The chemical problem at this site is how to cover a surface that is partly charged, partly polar and partly greasy. The target, an ECF-type RNA polymerase sigma factor from Bacteroides pyogenes, presents arginines, serine and threonine hydroxyls, valines and a tyrosine close together, and a 74-residue minibinder must displace water from them at an acceptable cost.

Target sequence: MENEIELIKGCRAGSDSARKQLYTLYSQRMLAVCFRYTGDMDAAHDVLHDAFIKIFTNFSFRGDSSLTTWITRVMVTQSIDYLRREKKMSRLVVHEEQLPEVPDLPDMRERRSPKSN

Starting binder: MKKPIEQVIKEFVEAARREGEKSRAAGKSIAETQDAFNLLLADFAKENDLTKEELDELAAALEKSLKAYKKSLQ

Computed backbone of the complex, before any changes:
Amino acid sequence: MENEIELIKGCRAGSDSARKQLYTLYSQRMLAVCFRYTGDMDAAHDVLHDAFIKIFTNFSFRGDSSLTTWITRVMVTQSIDYLRREKKMSRLVVHEEQLPEVPDLPDMRERRSPKSN
Amino acid sequence: MKKPIEQVIKEFVEAARREGEKSRAAGKSIAETQDAFNLLLADFAKENDLTKEELDELAAALEKSLKAYKKSLQ
């Protein structure tokens, strides 16, 4: 309670110490959120990093939710934006259109998709 | 073609209730359960393409679900 209050005050004031503490407390937990969207650990780290930059640049937490939920909302928003950008790039690059499935995996198991997304 | 936010909230509250029951059965901490609720929030936001305002409303529902979960542990 007291620690969270001090952390929030420090982040609002732009304290490097408070920012580091916030990152340390939440980064692994929020990486899981980002990975759920991206499916790729490098992309998840990029999304996480960009989201924390936004949090530190405009620390607008109002206290109407838990800090965890507020940070999650930022991560979700950033992850969705990432996916929209990636979808546009994929359309520009890949499509002379969908190549047939590579037969390195017979469909016998009906694994829907051998994909590597 | 998006669901009304009220329907999304109803579905989320039901999913959070089920997640809470699993968390209690598995002996998970409140912090672990809160993280699971926030992953559900992320899933629902993704699946329903929520706006920022809608995400705020769902987050309020998450907090209510978490309070209800904590009360059920008494």

All structures and binding changes here are computed predictions, not measurements. Each candidate is built from and compared with the incumbent, the best design so far. Mutated positions belong to the binder, and the residues they contact belong to the target.

## Candidate 1

Problem: Binder N38, in helix 2, hydrogen-bonds to target T69 and T72. Does N to D at position 38 make the association less stable?

Solution: Yes, predicted stability falls, and no reliable pose emerges. Burying a charge against threonines, while giving up the amide's hydrogen-bond donor, is probably costly.

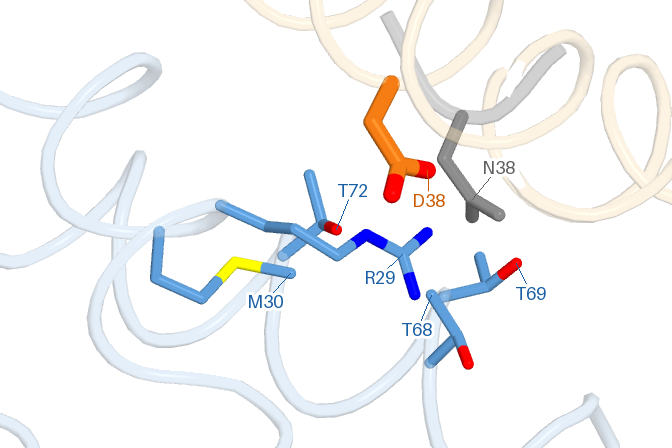
N to D at position 38 near target T68, T69 and T72, with the old side chain gray, the new one orange and target residues blue. Dashes in these pictures mark polar contacts in a single prediction; the description keeps to bonds found in a majority of the models.

## Candidate 2

Problem: Binder D43, in helix 2, forms a salt bridge with target R36. Would D to S at position 43 be worth keeping?

Solution: Not especially; predicted binding barely changes, so the incumbent stays. Serine hydrogen-bonds to R36, which apparently serves about as well as the charge pair.

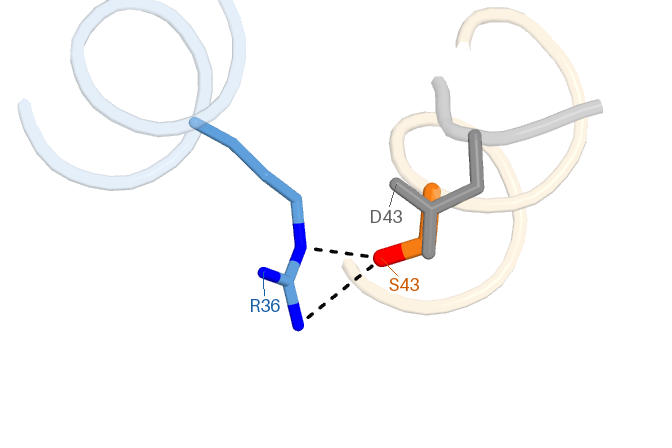
D to S at position 43 beside target R36.

## Candidate 3

Problem: Binder N38 bonds to target T69 and T72, while L39 rests against A32, V33 and R36. Do N to Q at position 38 and L to N at position 39 affect binding?

Solution: They don't appear to in the model, and neither is kept. Q38 preserves the hydrogen bonds and reaches T68, while N39 touches only R36. A gain may be offsetting a loss.

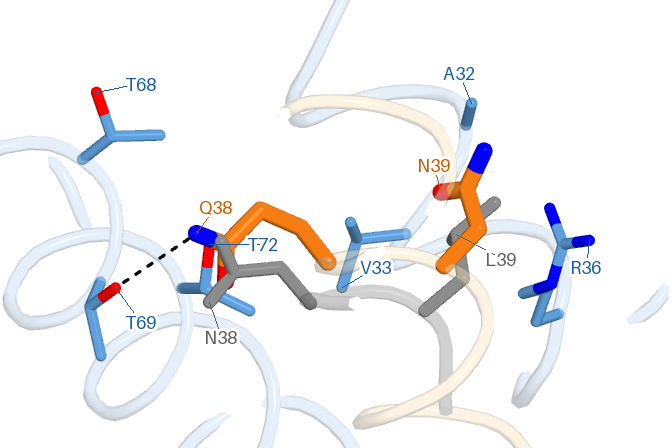
N to Q at position 38 and L to N at position 39, with target V33, R36, T69 and T72.

## Candidate 4

Problem: Binder L39 lies against target A32, V33 and R36; K46, also in helix 2, contacts Y37 and makes a backbone hydrogen bond with it. How do L to N at position 39 and K to M at position 46 affect recognition?

Solution: Predicted recognition suffers badly, with no dependable pose. N39 is tolerated alongside Q38, so suspicion falls on methionine or on this particular pairing.

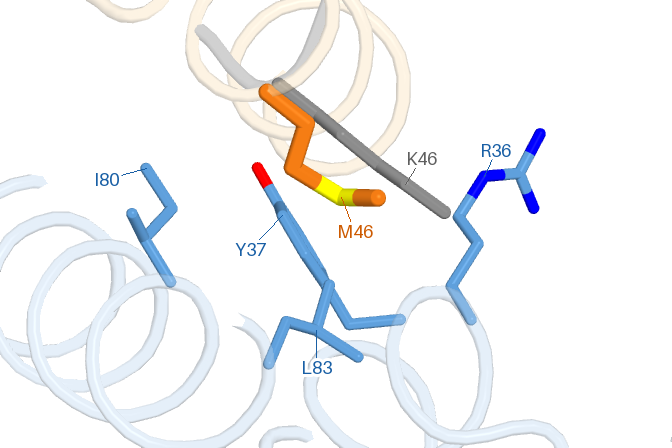
K to M at position 46, laid onto the earlier pose, near target R36 and Y37.

## Candidate 5

Problem: Binder A59, in helix 3, sits against target R73. Would A to Q at position 59 be an upgrade?

Solution: No, a predicted downgrade, and the placement becomes uncertain. A longer polar side chain may not fit where a methyl group meets the arginine.

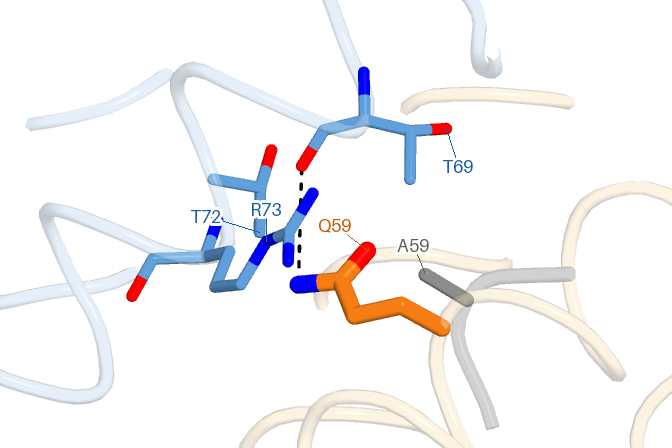
A to Q at position 59 near target T69, T72 and R73.

## Candidate 6

Problem: In helix 2, binder Q34 hydrogen-bonds to target S66 and touches T68, while A42 has a backbone hydrogen bond with Y37. Do Q to E at position 34 and A to M at position 42 destabilise the association?

Solution: Yes, the modelled association is less stable and has no settled pose. Either the new charge or methionine's length could be responsible.

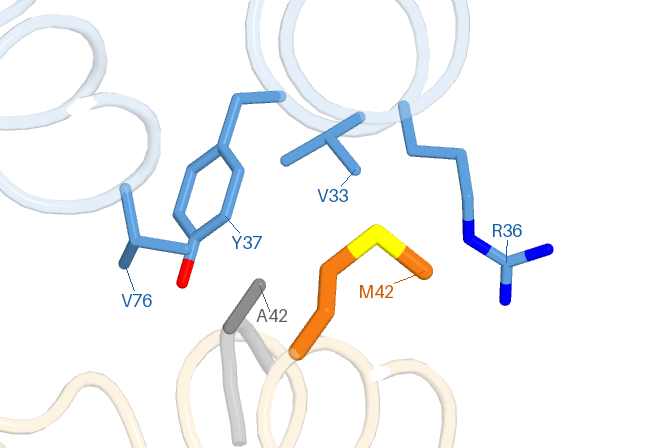
A to M at position 42 among target V33, R36, Y37 and V76.

## Candidate 7

Problem: Binder D35, in helix 2, pairs with target R29; E63, in helix 3, touches S65 and hydrogen-bonds to S66 and T69. Would D to L at position 35 and E to T at position 63 be worth keeping?

Solution: No, predicted binding declines sharply, leaving no trustworthy pose. Both carboxylates disappear together, so their shares of the loss are unknown.

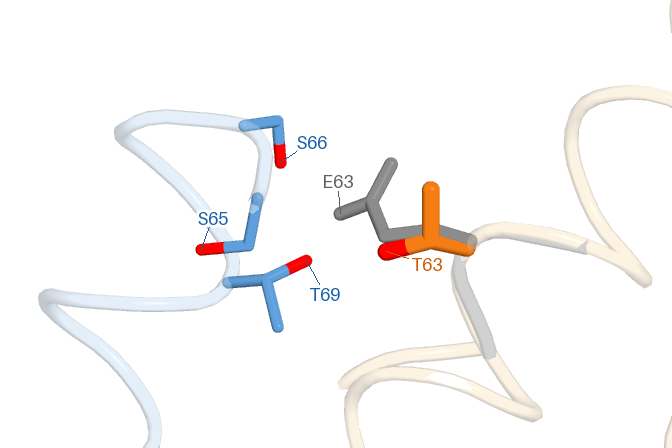
E to T at position 63, laid onto the earlier pose, near target S65, S66 and T69.

## Candidate 8

Problem: Binder K46 contacts target Y37, and D56, in helix 3, forms a salt bridge with R73. Do K to A at position 46 and D to L at position 56 affect binding?

Solution: Predicted binding is about the same, and the incumbent stays. However, the binder docks differently, with A46 on T72 and L56 on M89, so this does not show that the original contacts are dispensable.

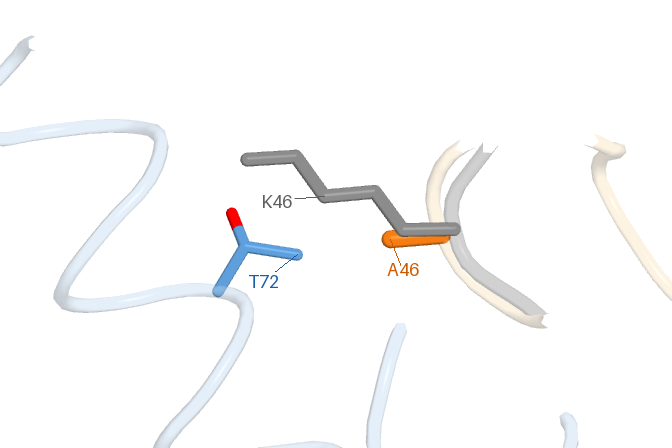
K to A at position 46 beside target T72, with the old binder laid onto the new pose.

## Candidate 9

Problem: Binder E63 hydrogen-bonds to target T69 and to the side chain and backbone of S66. What does E to F at position 63 do to recognition?

Solution: Predicted recognition suffers severely, and no convincing pose remains. This lone mutation suggests that the hydroxyls and backbone here need a hydrogen-bond acceptor with glutamate's reach, which phenylalanine cannot supply.

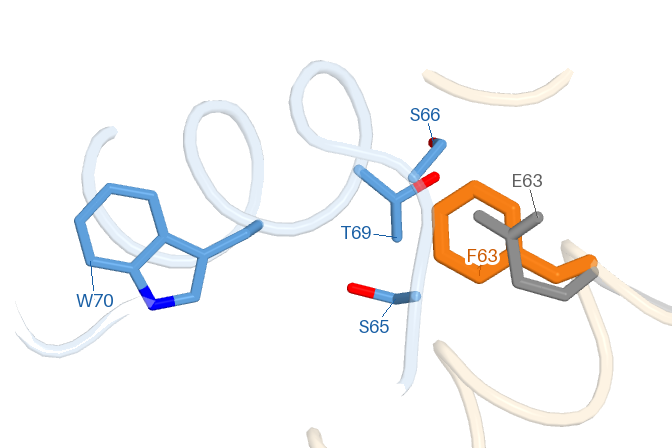
E to F at position 63, laid onto the earlier pose, near target S65, S66 and T69.

## Candidate 10

Problem: Binder K46 lies on target Y37, and L55, in helix 3, nestles against R73 and V76. Would K to F at position 46 and L to W at position 55 be an upgrade?

Solution: No, a major predicted downgrade, without a reliable pose. Either aromatic ring could crowd the interface.

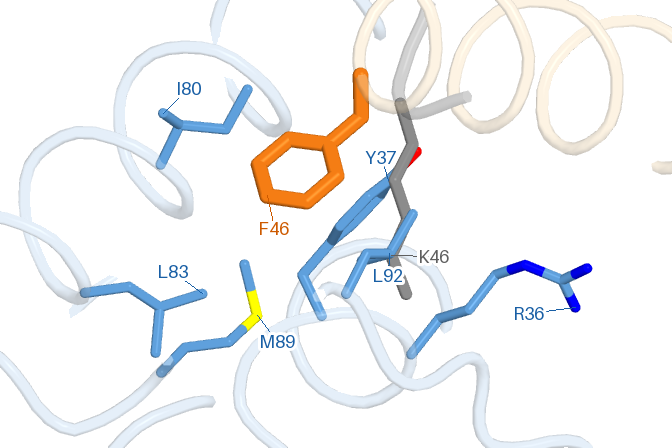
K to F at position 46 near target R36, Y37, I80 and L83.

## Candidate 11

Problem: Binder A42 and K46 each make a backbone hydrogen bond with target Y37, which K46 also leans on. Do A to V at position 42 and K to L at position 46 destabilise the association?

Solution: No, predicted stability rises, and this becomes the incumbent. V42 meets V33, while L46 covers R36 and Y37 and keeps its backbone bond. The added nonpolar contact plausibly outweighs lost packing of binder L39 and D43 on R36 and of E63 on S66, though neither mutation is isolated.

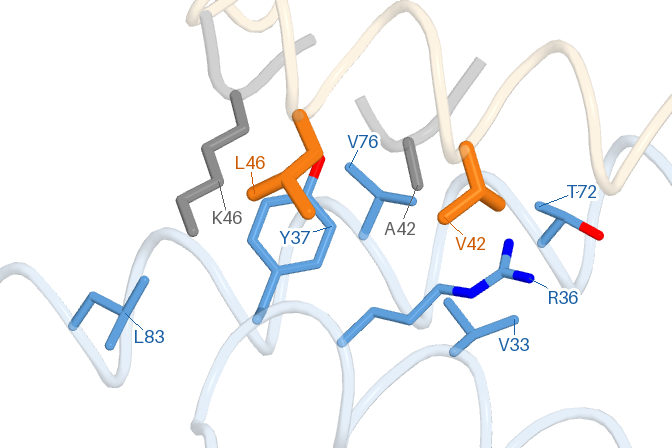
A to V at position 42 and K to L at position 46, with target V33, R36 and Y37.

## Candidate 12

Problem: In helix 3, binder D56 pairs with target R73, and L62 only grazes T69. Would D to N at position 56 and L to M at position 62 be worth keeping?

Solution: No, predicted binding declines. M62 now rests on T69, but N56 offers R73 only a neutral hydrogen bond, and binder Q34 loses its bond to S66. The weakened polar contacts may outweigh the extra packing.

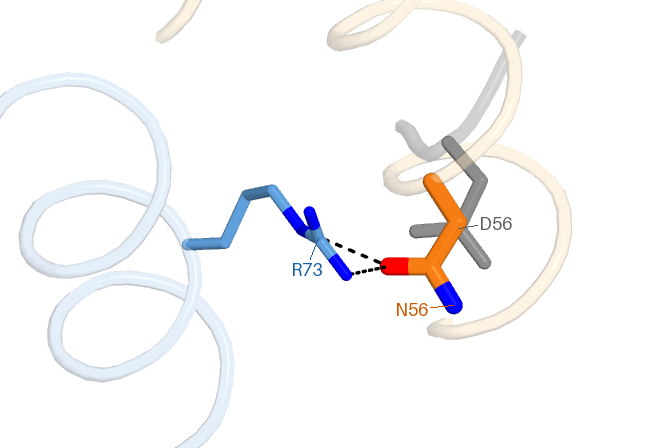
D to N at position 56 beside target R73.

## Candidate 13

Problem: In helix 2, binder I30 has no lasting target contact, and L39 now just brushes target R36. Do I to P at position 30 and L to P at position 39 affect binding?

Solution: They seem to: predicted binding weakens greatly, and the pose is unresolved. Proline lacks the backbone NH that a helix needs, so helix 2 probably distorts.

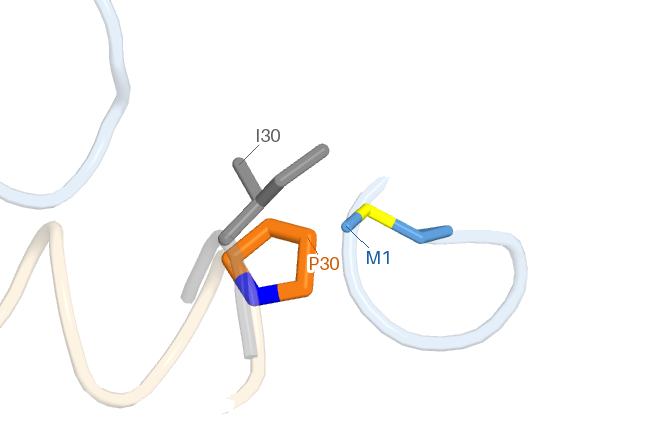
I to P at position 30, laid onto the earlier pose, with target M1.

## Candidate 14

Problem: Binder A59 touches target R73, and E63 bonds to S66 and T69. How do A to D at position 59 and E to A at position 63 affect recognition?

Solution: Predicted recognition suffers. The binder shifts to another pose, where D59 pairs with R84 and A63 has no regular partner. The new salt bridge apparently cannot replace the original arrangement.

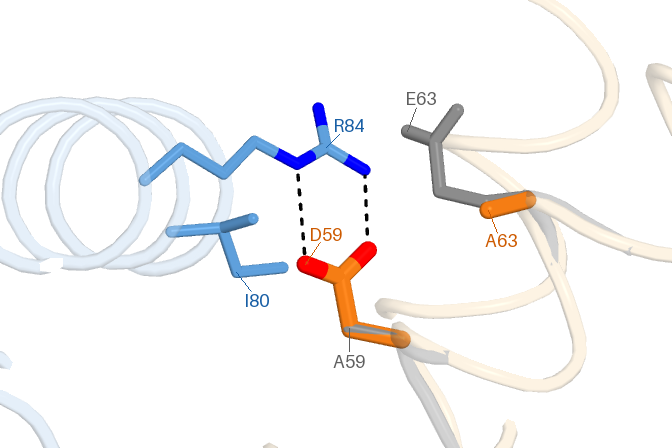
A to D at position 59 and E to A at position 63, with target I80 and R84 and the old binder laid onto the new pose.

## Candidate 15

Problem: Binder N38 touches target T68 and hydrogen-bonds to T69, while L46 covers R36 and Y37. Would N to F at position 38 and L to M at position 46 be an upgrade?

Solution: No, a steep predicted downgrade, with no credible pose. Phenylalanine brings bulk and no hydrogen bonds to the threonines, but M46 also appears in an earlier large loss, so either may contribute.

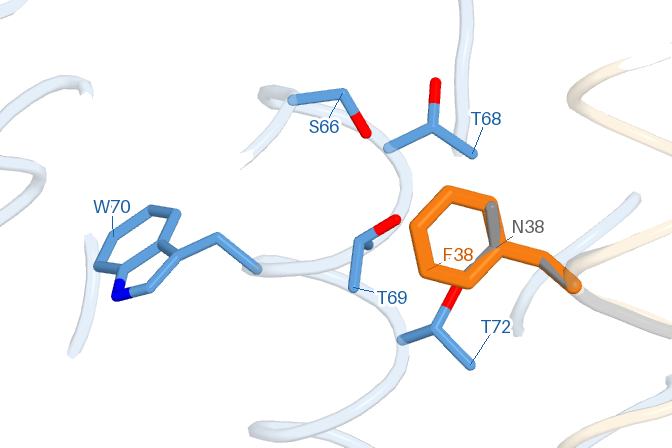
N to F at position 38, laid onto the earlier pose, near target T68, T69 and T72.

## Candidate 16

Problem: Binder Q34 hydrogen-bonds to target S66. Does Q to N at position 34 destabilise the association?

Solution: No, the predicted association becomes much more stable, making this the incumbent. N34 keeps the bond to S66, while binder E63 loses its bond to that serine's side chain. A shorter amide may be cheaper to hold in place, but the contacts do not explain so large a gain.

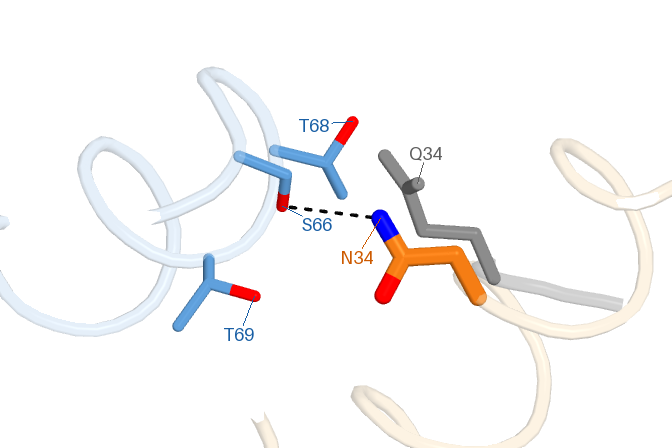
Q to N at position 34 near target S66, T68 and T69.

## Candidate 17

Problem: Binder L46 covers target R36 and Y37, and L50, in a loop, skims I80. Would L to F at position 46 and L to Y at position 50 be worth keeping?

Solution: No, predicted binding drops heavily. Yet F46 retains both partners and adds a backbone bond with Y37, and Y50 still skims I80. These contacts leave the loss unexplained.

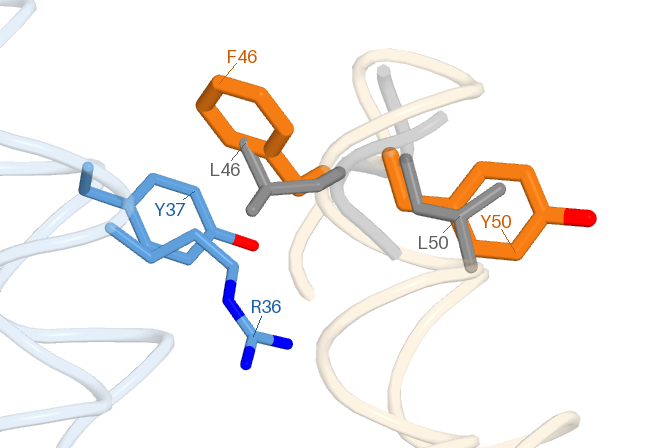
L to F at position 46 and L to Y at position 50, with target R36 and Y37.

## Candidate 18

Problem: Binder A59 sits against target R73, and E63 bonds to T69 and the S66 backbone. Do A to E at position 59 and E to R at position 63 affect binding?

Solution: They seem to: predicted binding weakens drastically, with no firm pose. Position 59 grows and position 63 loses its acceptor, both echoing earlier losses.

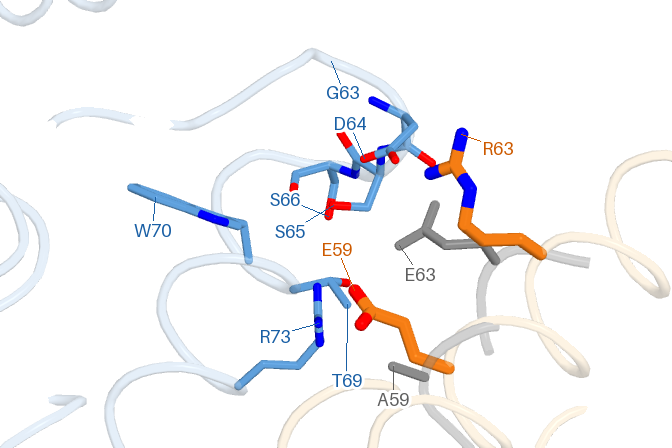
A to E at position 59 and E to R at position 63, laid onto the earlier pose, near target S66, T69 and R73.

## Candidate 19

Problem: Binder L46 covers target R36 and Y37, while E53, in helix 3, has no persistent target contact. How do L to K at position 46 and E to D at position 53 affect recognition?

Solution: Predicted recognition improves, giving a new incumbent. K46 lies along Y37 and hydrogen-bonds to the backbone of R36 and Y37. Binder L39 gains packing on R36 and V42 on Y37, while N38 loses its T68 contact and a bond to T72. Lysine's hydrocarbon stem and polar tip plausibly help, though D53, still without a partner, could act indirectly.

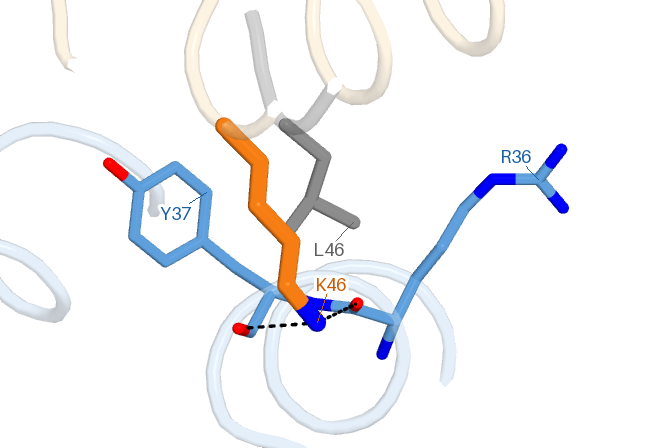
L to K at position 46 beside target R36 and Y37.

## What this target wants

The best design is this last incumbent, carrying N34, V42 and D53, with the original K46 restored. It has a confidently modelled interface and is predicted to bind far better than the start.

Final binder: MKKPIEQVIKEFVEAARREGEKSRAAGKSIAETNDAFNLLLVDFAKENDLTKDELDELAAALEKSLKAYKKSLQ

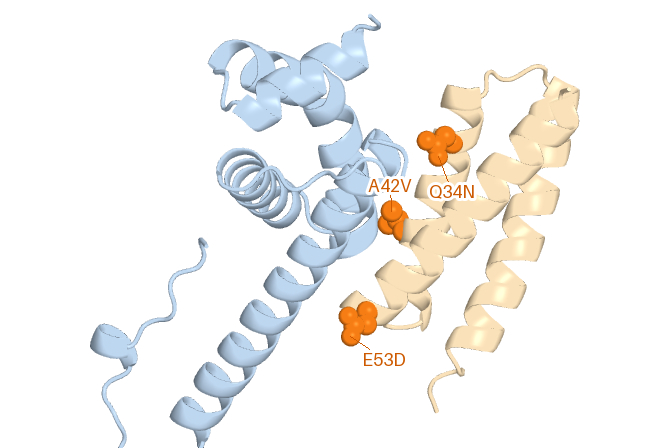
The final complex, with the target pale blue, the binder pale orange and side chains differing from the start as orange spheres.

The predictions favor polar partners for the target's hydroxyl patch: a short amide at binder position 34 for S66, a neutral amide at 38 for T69, and glutamate at 63 for T69 and the S66 backbone. Compact nonpolar residues suit the neighbouring surface, with V42 against target V33, R36 and Y37, L55 against R73 and V76, and A59 against R73. At 46 they favor lysine, with leucine also workable, although every change there comes paired with another.

Binder D35, D43 and D56 meet target R29, R36 and R73, although serine does about as well at 43. Binder K52, never varied, pairs with target D81 but lies near the like charge of R84.

The predictions argue against a negative charge at 38, enlarging 59 and replacing E63. On the evidence of paired mutations, they also discourage methionine or phenylalanine at 46, added aromatic bulk along the interface and proline in helix 2.